# Minibinder design against a PhoU domain-containing protein

The target is a PhoU domain-containing protein from a Planctomycetota bacterium.

Target sequence: MFDLFKSLLRRGAGADAGLLFTARAQIIDTLGQAQEVLAEAVAAIASGQPGEGLEQRARSADKASNKAERELRKILVEHLAFSQTDGPACLVMMSVGKDVERLVDECRNLADLAVALGADPLGKHRQDLAPLAQEVHDLLARTCKAFADNDEAEALSLVESEKPFIARCHELGDRIIADEGLGVRPAVLLSRSIHVLHRLRAHLANIASTVVFPVHRIDFAKRSYIEDARKELGIDP

Starting binder: MTRKQQLFKEMQPLGIEAYKIYKALRAARRRNRRSGKPSRKDRREERRLLRAYRRVSAALNAVAKEYADQ

Here is the predicted structure of the unmutated complex.
């Protein structure tokens, strides 16, 4: 199994573990902020009762994540000035930083949609949407922990489970299309919410892939890459 | 838990500490640059933070060396 931290740290005097772990800790901090916003948005979707100030808190988190990504880039540029042999690690951290920023942006989008949906009568569609949203929140928590712990087996599980989740998103979308009694406004808001959950799930898989795949395979959850990783971890198909 | 997993868990709190000091150091450097003529107290605080960062980074590097050998 590719272990980015092991290969980087073995390269010797050019590596500065302090800067790399500093960048890593900033990513983890931003993921925690995403968890807070997503939890509120998910609760609002389930209850139909968005908390006061949810949109403002989500926008503040989004702005903070943009600033955090710029600071991450400065940390990584500083590191590369001392060691060009750490290029692959810096590329991975850049990729993670971008996915995390996108994740926070989508949490803001979901918060805006939760407010727009409000208490609207959605019937069984709210019963379908709310558990899917809760599952993404649970997956974000698992992704944070897998990244923080460098947990390769958990990260691989998170990559593997993306396709089944996407299939459920499509199934839900098809049910919305088939519901001829659904008004235009709720149909659009539900469809956009499902799409945001789909994008959130994709970003989580990309972040998890940086724990288990070599740099040229991150963000690309191909079946052959997953099978190679399973063999290297000793996990039966 | 494997030795590699144990060592990684040892590095985590050091990494969090390095991050906190780095943020404070960046803030202190920003203030001092904006000032143009920072006080002796302000320059001393920046140097203290830099020394603290270097100490935590050195401790982290020591654990990282053993991690890399696993």
């Amino acid at each position: 199994m590719f272990d980015l931290f092991k290969s980087l740290l073995r390269r010797g005097a050019g590596a500065d573990a302090g800067l790399l772990f500093t960048a890593r800790a900033q990513i983890i901090d931003t993921l925690g902020q995403a968890q807070e916003v997503l939890a509120e948005a998910v609760a609002a979707i389930a209850s139909g009762q968005p908390g006061e100030g949810l949109e403002q808190r989500a926008r503040s988190a989004d702005k903070a994540s943009n600033k955090a990504e710029r600071e991450l880039r400065k940390i990584l540029v500083e590191h590369l000035a001392f060691s060009q042999t750490d290029g692959p690690a810096c590329l991975v951290m850049m990729s993670v930083g971008k996915d995390v920023e996108r994740l926070v942006d989508e949490c803001r989008n979901l918060a805006d949609l939760a407010v727009a949906l409000g208490a609207d009568p959605l019937g069984k569609h709210r019963q379908d949407l709310a558990p899917l949203a809760q599952e993404v929140h649970d997956l974000l928590a698992r992704t944070c922990k897998a990244f923080a712990d460098n947990d390769e087996a958990e990260a691989l599980s998170l990559v593997e489970s993306e396709k089944p989740f996407i299939a459920r998103c499509h199934e839900l979308g098809d049910r919305i299309i088939a519901d001829e009694g659904l008004g235009v406004r709720p149909a659009v808001l539900l469809s956009r919410s499902i799409h945001v959950l789909h994008r959130l799930r994709a970003h989580l898989a990309n972040i998890a892939s940086t724990v288990v795949f070599p740099v040229h395979r991150i963000d690309f959850a191909k079946r052959s890459y997953i099978e190679d990783a399973r063999k290297e971890l000793g996990i039966d198909p | 838990m494997t030795r590699k997993q144990q060592l990684f868990k040892e590095m985590q709190p050091l990494g969090i500490e390095a991050y906190k000091i780095y943020k404070a150091l960046r803030a202190a450097r920003r203030r001092n640059r904006r000032s143009g003529k920072p006080s002796r107290k302000d320059r001393r605080e920046e140097r203290r933070l830099l020394r603290a960062y270097r100490r935590v980074s050195a401790a982290l590097n020591a654990v990282a060396k053993e991690y890399a050998d696993q």

All structures and effects described here are computed predictions, unverified by experiment.

## The binder's first helix

Step 1 swaps Lys4 to Glu and Gly15 to Arg, and the predicted effect is negative. Neither this variant nor the start docks reliably, so contacts cannot explain the difference. The start remains the current lead.

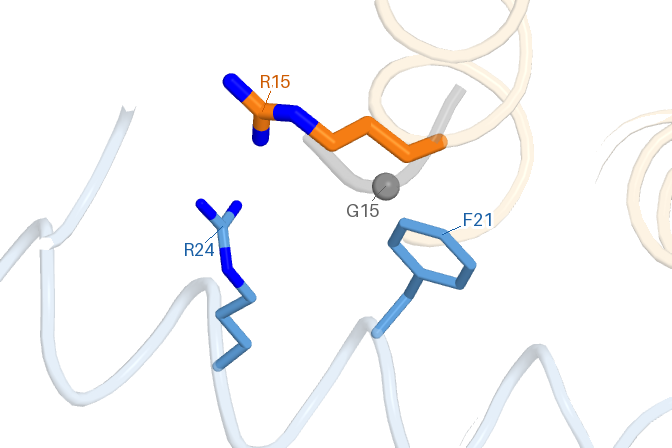
Gly15 to Arg, with the old residue gray, the new one orange, and target Phe21 and Arg24 blue. Throughout, dashed lines are the polar contacts of just the one model drawn; the discussion ignores those that don't recur across predictions.

Step 2, Lys9 to Arg with Tyr19 to His, is predicted to be beneficial. The binder now takes a defined position. Arg9 forms a salt bridge with target Asp149, despite the nearby positive charge of target Lys145, and His19 rests against target Gly18, Leu19 and Thr22. Either swap could be responsible, and both are carried forward.

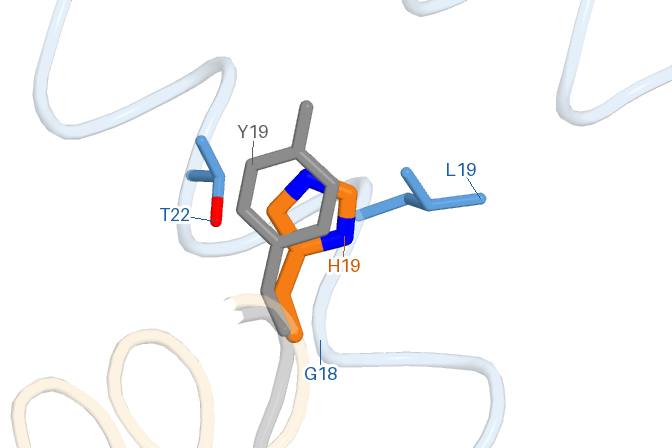
Tyr19 to His beside target Gly18, Leu19 and Thr22, with the old binder overlaid on the new pose.

## The binder's ends and the patch around target Phe21

Step 3 combines Lys4 to Thr, Tyr67 to Val and Gln70 to Ile, and ranks far worse. In the current lead, Lys4 pairs with target Asp3 and Glu152, while Tyr67 covers target Phe5, Lys6 and Leu9 and hydrogen-bonds to Asp3 and Asn150. Binder Gln70 only grazes the target, so losing the charge and the ring more plausibly explains why docking becomes uncertain.

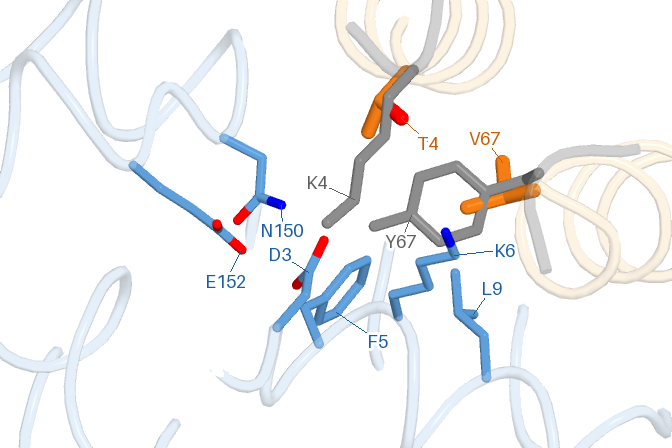
Tyr67 to Val and Lys4 to Thr, with target Asp3, Phe5, Lys6, Leu9, Asn150 and Glu152.

Step 4 swaps Phe8 to Trp, Pro13 to Ala and Leu60 to Ile, and predicted affinity is much higher. Trp8 keeps the old ring's contacts with target Phe5, Phe21, Arg24 and Asn150, reaches Asp149, and donates a hydrogen bond to the Ala148 backbone. Ile60 meets target Ala17, Gly18 and Phe21, whereas Leu made no lasting contact. Binder position 13 stays off the interface, but removing proline may steady the helix.

The binder also shifts: Gln12 reaches target Ile28, His19 hydrogen-bonds to target Gln26, and Lys4 loses its salt bridge to target Glu152. All three swaps enter the current lead, their separate contributions unknown.

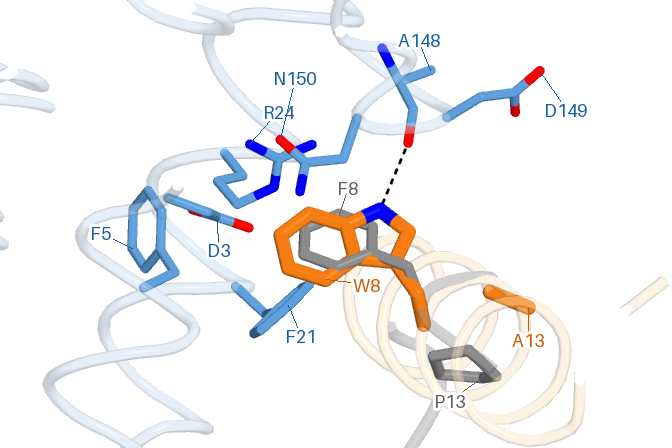
Phe8 to Trp and Pro13 to Ala, with target Phe5, Phe21, Arg24, Ala148, Asp149 and Asn150.

Step 5, Arg26 to Met with Ile60 to Tyr, is predicted to be strongly deleterious. No dependable complex emerges. Met cannot keep Arg26's salt bridge to target Glu71, and Tyr may be too large for Ile60's place against target Ala17, Gly18 and Phe21.

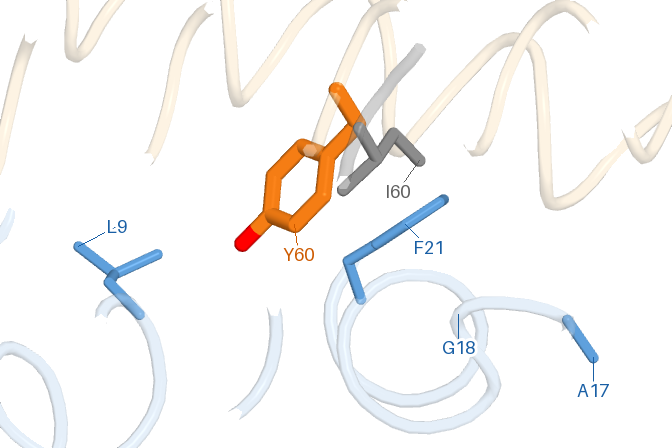
Ile60 to Tyr near target Leu9, Ala17, Gly18 and Phe21.

## Along target Thr22 and Ala25

Step 6 swaps Gly15 to Thr, His19 to Leu and Ala68 to Gln, giving a far poorer predicted binder with no settled placement. Gly15 lies just against target Phe21, Thr22 and Ala25, where a side chain may not fit. Leu19 cannot hydrogen-bond to target Gln26, and Gln68 adds bulk where Ala met target Leu9 and Arg10. This step cannot separate these effects.

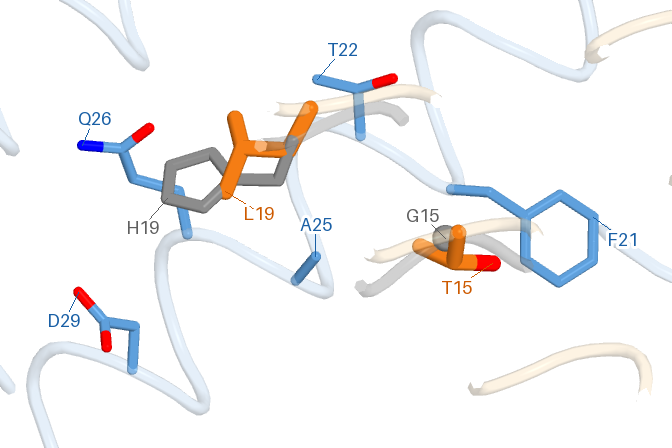
His19 to Leu and Gly15 to Thr, with target Phe21, Thr22, Ala25 and Gln26.

In step 7, Lys4 to Gly and Ala18 to Arg have a strongly negative predicted effect. Gly4 removes a like charge near target Lys6 but may weaken the helix. Where Ala18 only brushed target Thr22, Arg hydrogen-bonds to it and to target Gly18, and pairs with target Asp16. However, binder His19 and Tyr22 both lose their packing against Thr22, and His19 loses its bond to target Gln26. New polar contacts may be displacing more useful ones.

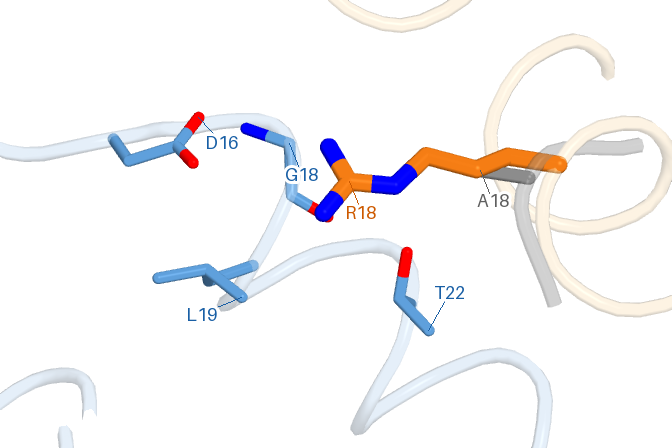
Ala18 to Arg among target Asp16, Gly18, Leu19 and Thr22.

## Beside target Arg24 and Ile28

Step 8, Gln12 to Glu with Lys65 to Arg, ranks far worse, and the binder cannot be placed reliably. Gln12 hydrogen-bonds to target Arg24 and leans on Ile28, while binder Lys65 has no stable partner. Glu might seem suited to a neighboring arginine, so the contacts offer no clear explanation.

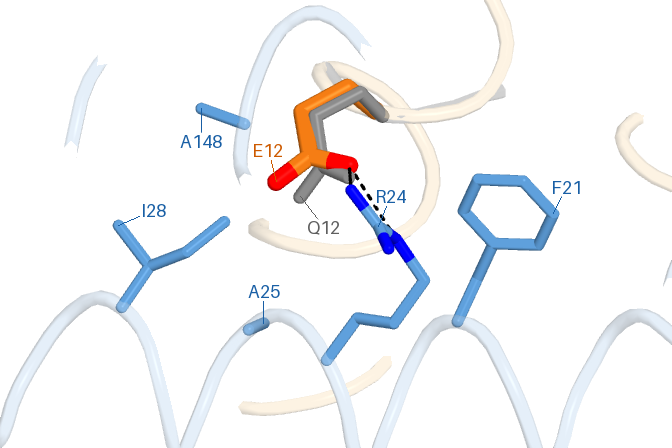
Gln12 to Glu near target Phe21, Arg24 and Ile28.

Step 9 swaps Gln12 to Met and Ile60 to Leu, and predicted affinity is much lower. Docking is again unresolved. Met gives up the hydrogen bond to target Arg24, and position 60 reverts to a residue that did not engage the target before step 4.

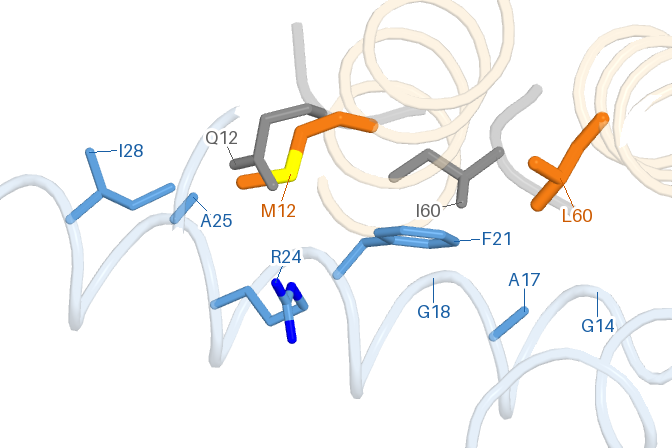
Gln12 to Met and Ile60 to Leu, with target Ala17, Gly18, Phe21, Arg24 and Ile28.

Step 10, Gln12 to Trp with Ala68 to Thr, is predicted to be highly deleterious. Both side chains grow, one beside target Arg24 and Ile28, the other beside target Leu9 and Arg10. Crowding at either site could explain the lack of a defined complex.

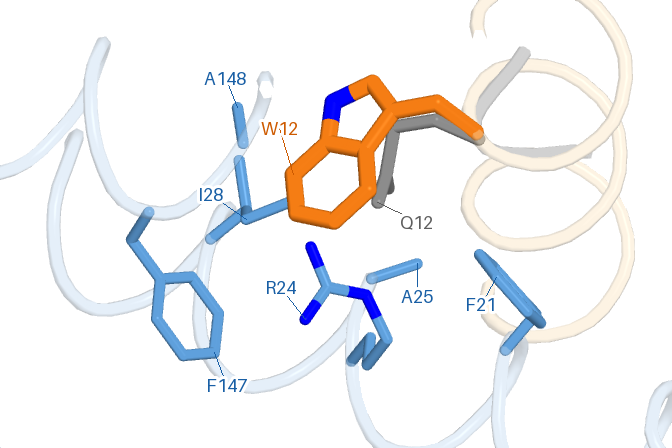
Gln12 to Trp, overlaid on the earlier pose, near target Phe21, Arg24, Ile28 and Phe147.

Step 11 combines Gln12 to Lys, Arg26 to His and Ala68 to Val, and is a much poorer predicted binder, of uncertain orientation. Lys would bring positive charge toward target Arg24, His probably loses the salt bridge to target Glu71, and Val may crowd target Leu9 and Arg10.

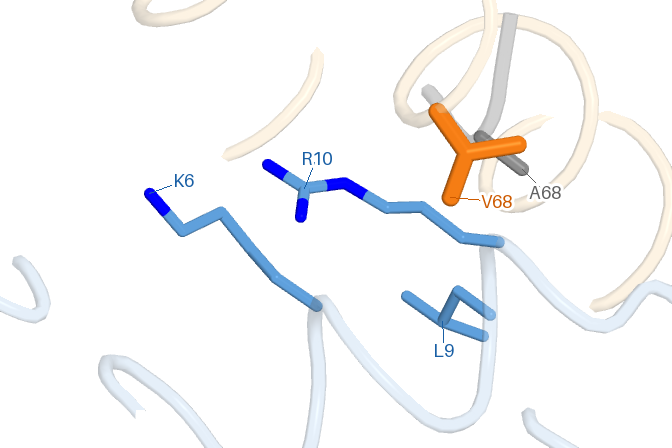
Ala68 to Val, overlaid on the earlier pose, beside target Lys6, Leu9 and Arg10.

Step 12 swaps Gln12 to Tyr and Tyr67 to Phe, and ranks far worse. Tyr12 contacts target Ile28 and Ala148 but makes no hydrogen bond to Arg24. Phe67, lacking only a hydroxyl, loses hold of target Lys6 and Leu9. Either change could carry the cost.

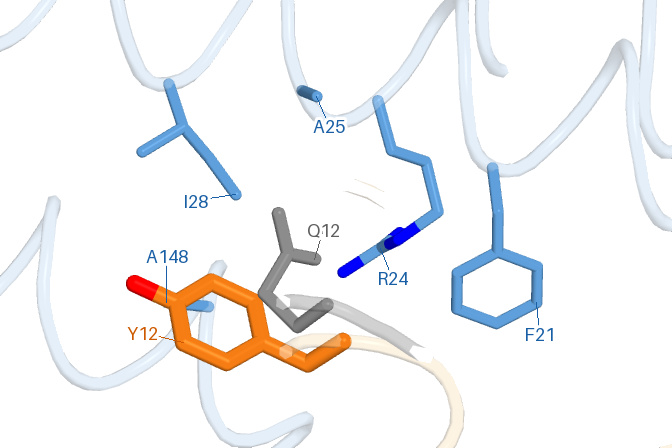
Gln12 to Tyr with target Arg24, Ile28 and Ala148.

For step 13, Gln12 to Val with His19 to Leu, the predicted effect is positive. Val12 trades target Arg24 and Ile28 for the Phe21 ring. Leu19 covers target Thr22, Ala25 and Gln26 as His did, without the hydrogen bond. Compact nonpolar packing apparently makes up for the lost polar bonds, and both swaps join the current lead. Leu19 also appeared in step 6, which casts suspicion on that step's other swaps.

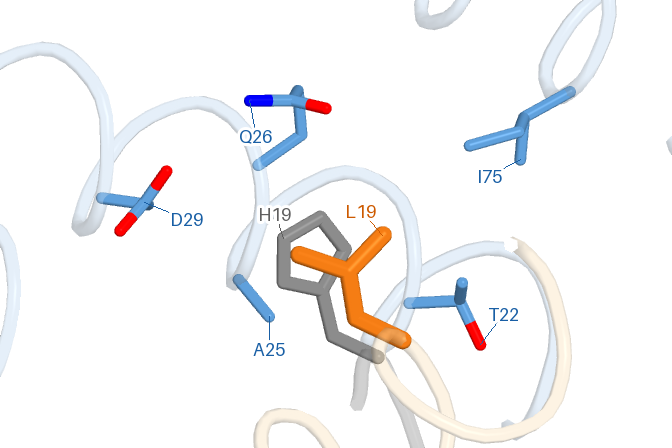
His19 to Leu against target Thr22, Ala25 and Gln26.

## Both binder helices against the target's central contact helix

Step 14, Gly15 to Leu with Tyr67 to Phe, gives much lower predicted affinity and no trustworthy docking. Tyr67 now only skims target Leu9, so crowding by Leu15 against target Phe21, Thr22 and Ala25 is a plausible cause. Still, Phe67 was also part of step 12 and cannot be cleared.

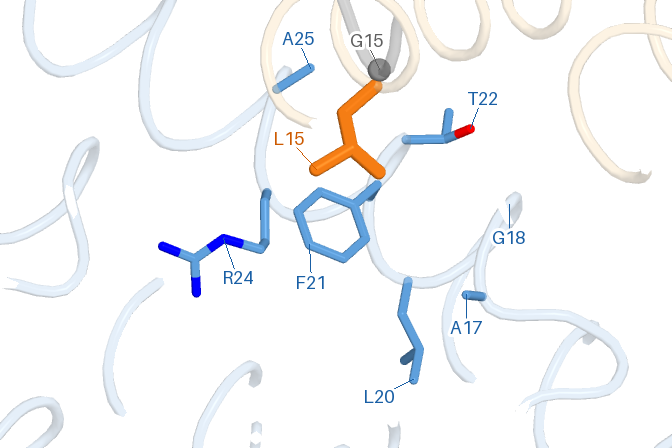
Gly15 to Leu, overlaid on the earlier pose, facing target Phe21, Thr22 and Ala25.

Step 15 swaps Trp8 to Asp and Tyr22 to Leu, with a strongly negative predicted effect. The binder no longer settles in one place. Small, charged Asp cannot fill Trp8's site among target Phe5, Phe21 and Arg24. Leu removes a ring that lay on target Thr22 and Ile75 and hydrogen-bonded to Glu78.

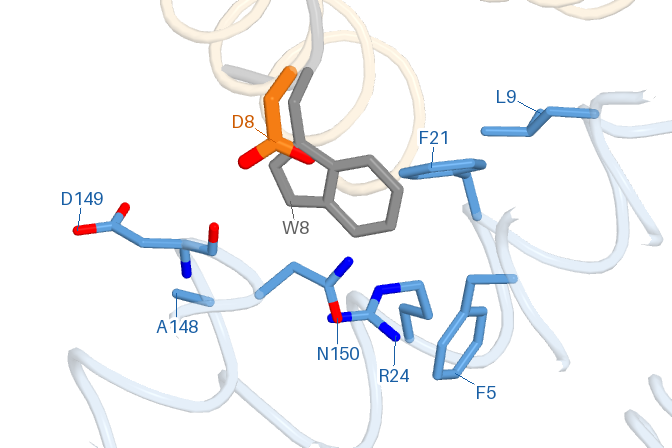
Trp8 to Asp, overlaid on the earlier pose, among target Phe5, Phe21, Arg24 and Ala148.

Step 16 combines Trp8 to Phe, Leu19 to Phe and Asp69 to Lys, and ranks worse. Phe8 keeps much of the packing but loses target Phe5 and the Ala148 hydrogen bond. Phe19 extends to target Asp29, and binder position 69 remains unengaged. The losses at position 8 seem the likeliest cause.

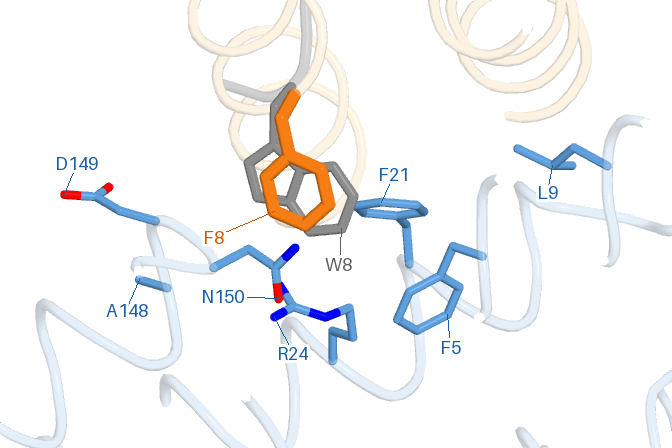
Trp8 to Phe with target Phe5, Phe21, Arg24 and Ala148.

Step 17, Ile16 to Phe with Leu19 to Glu, yields a far poorer predicted binder. Phe16 turns a slight contact with target Ala25 into packing against Ala25 and Ile28. Glu19, though, loses target Thr22 and sits near target Asp29, where repulsion may outweigh any gain.

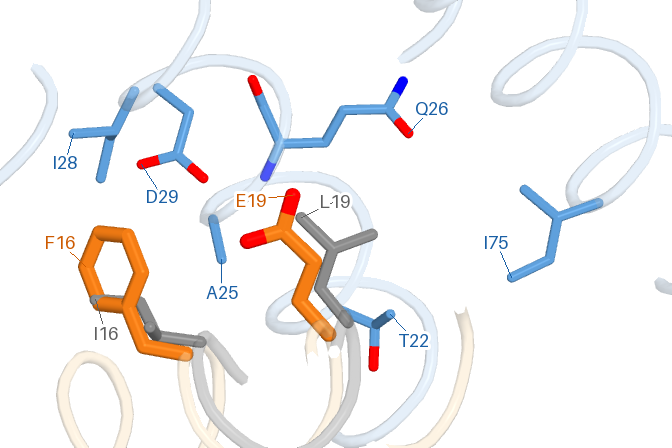
Leu19 to Glu and Ile16 to Phe, with target Thr22, Ala25, Ile28 and Asp29.

Step 18 swaps Ser57 to Gly and Asp69 to Lys, and is predicted to be deleterious. Gly57 loses the hydrogen bond to target Asp16 and may loosen the second helix. Contacts rearrange elsewhere, with Val12 leaving target Phe21. Lys69 finds no steady partner, but it also appeared in step 16, so a charge effect remains possible.

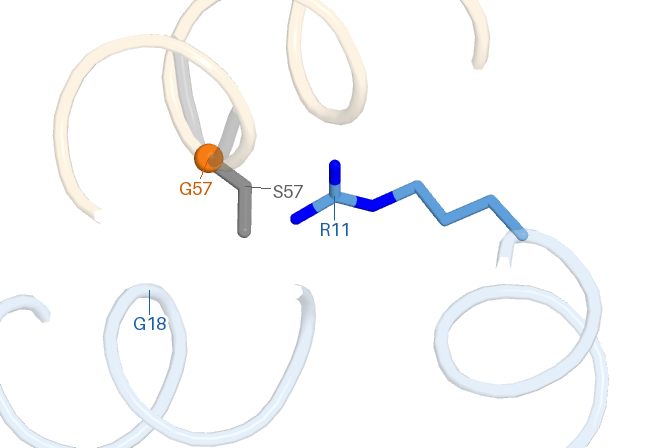
Ser57 to Gly with target Arg11 and Gly18, the old binder overlaid on the new pose.

## The whole interface

The best design comes from step 13 and ranks far better than the start, with a confidently modelled interface. It differs from the start by Trp8, Arg9, Val12, Ala13, Leu19 and Ile60.

Final binder: MTRKQQLWREMVALGIEALKIYKALRAARRRNRRSGKPSRKDRREERRLLRAYRRVSAAINAVAKEYADQ

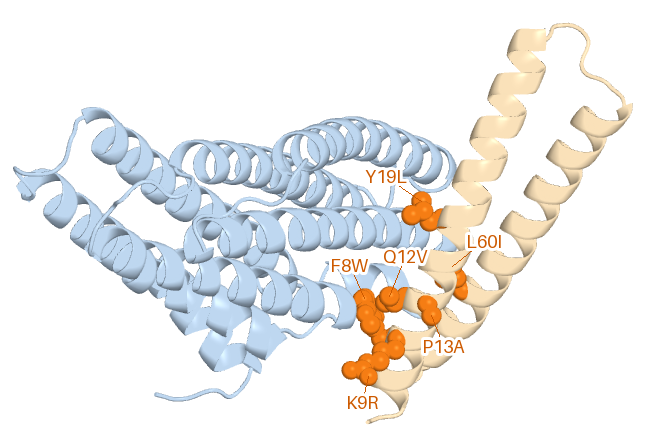
The final complex, with the target pale blue, the binder pale orange, and side chains changed from the start as orange spheres.

The predictions favor a nonpolar cluster around target Phe21, made of binder Trp8, Met11, Val12 and Ile60. Position 8 appears to want a large ring that can also donate a hydrogen bond, and positions 12 and 60 compact, branched side chains. Further along, uncharged Leu19 suits target Thr22, Ala25 and Gln26, and binder Tyr22 offers both packing and a bond to target Glu78. Polar pairs surround this core: binder Arg9 with target Asp149, Lys23 with target Gln26, and Ser57 with target Asp16.

Because swaps came in groups, these preferences are inferences. The predictions favor keeping binder Gly15 and Ala68 small and retaining Arg26 and Tyr67. They argue against charged or bulky residues at binder position 12, a long side chain at 18, an acid at 19, and proline within the first helix.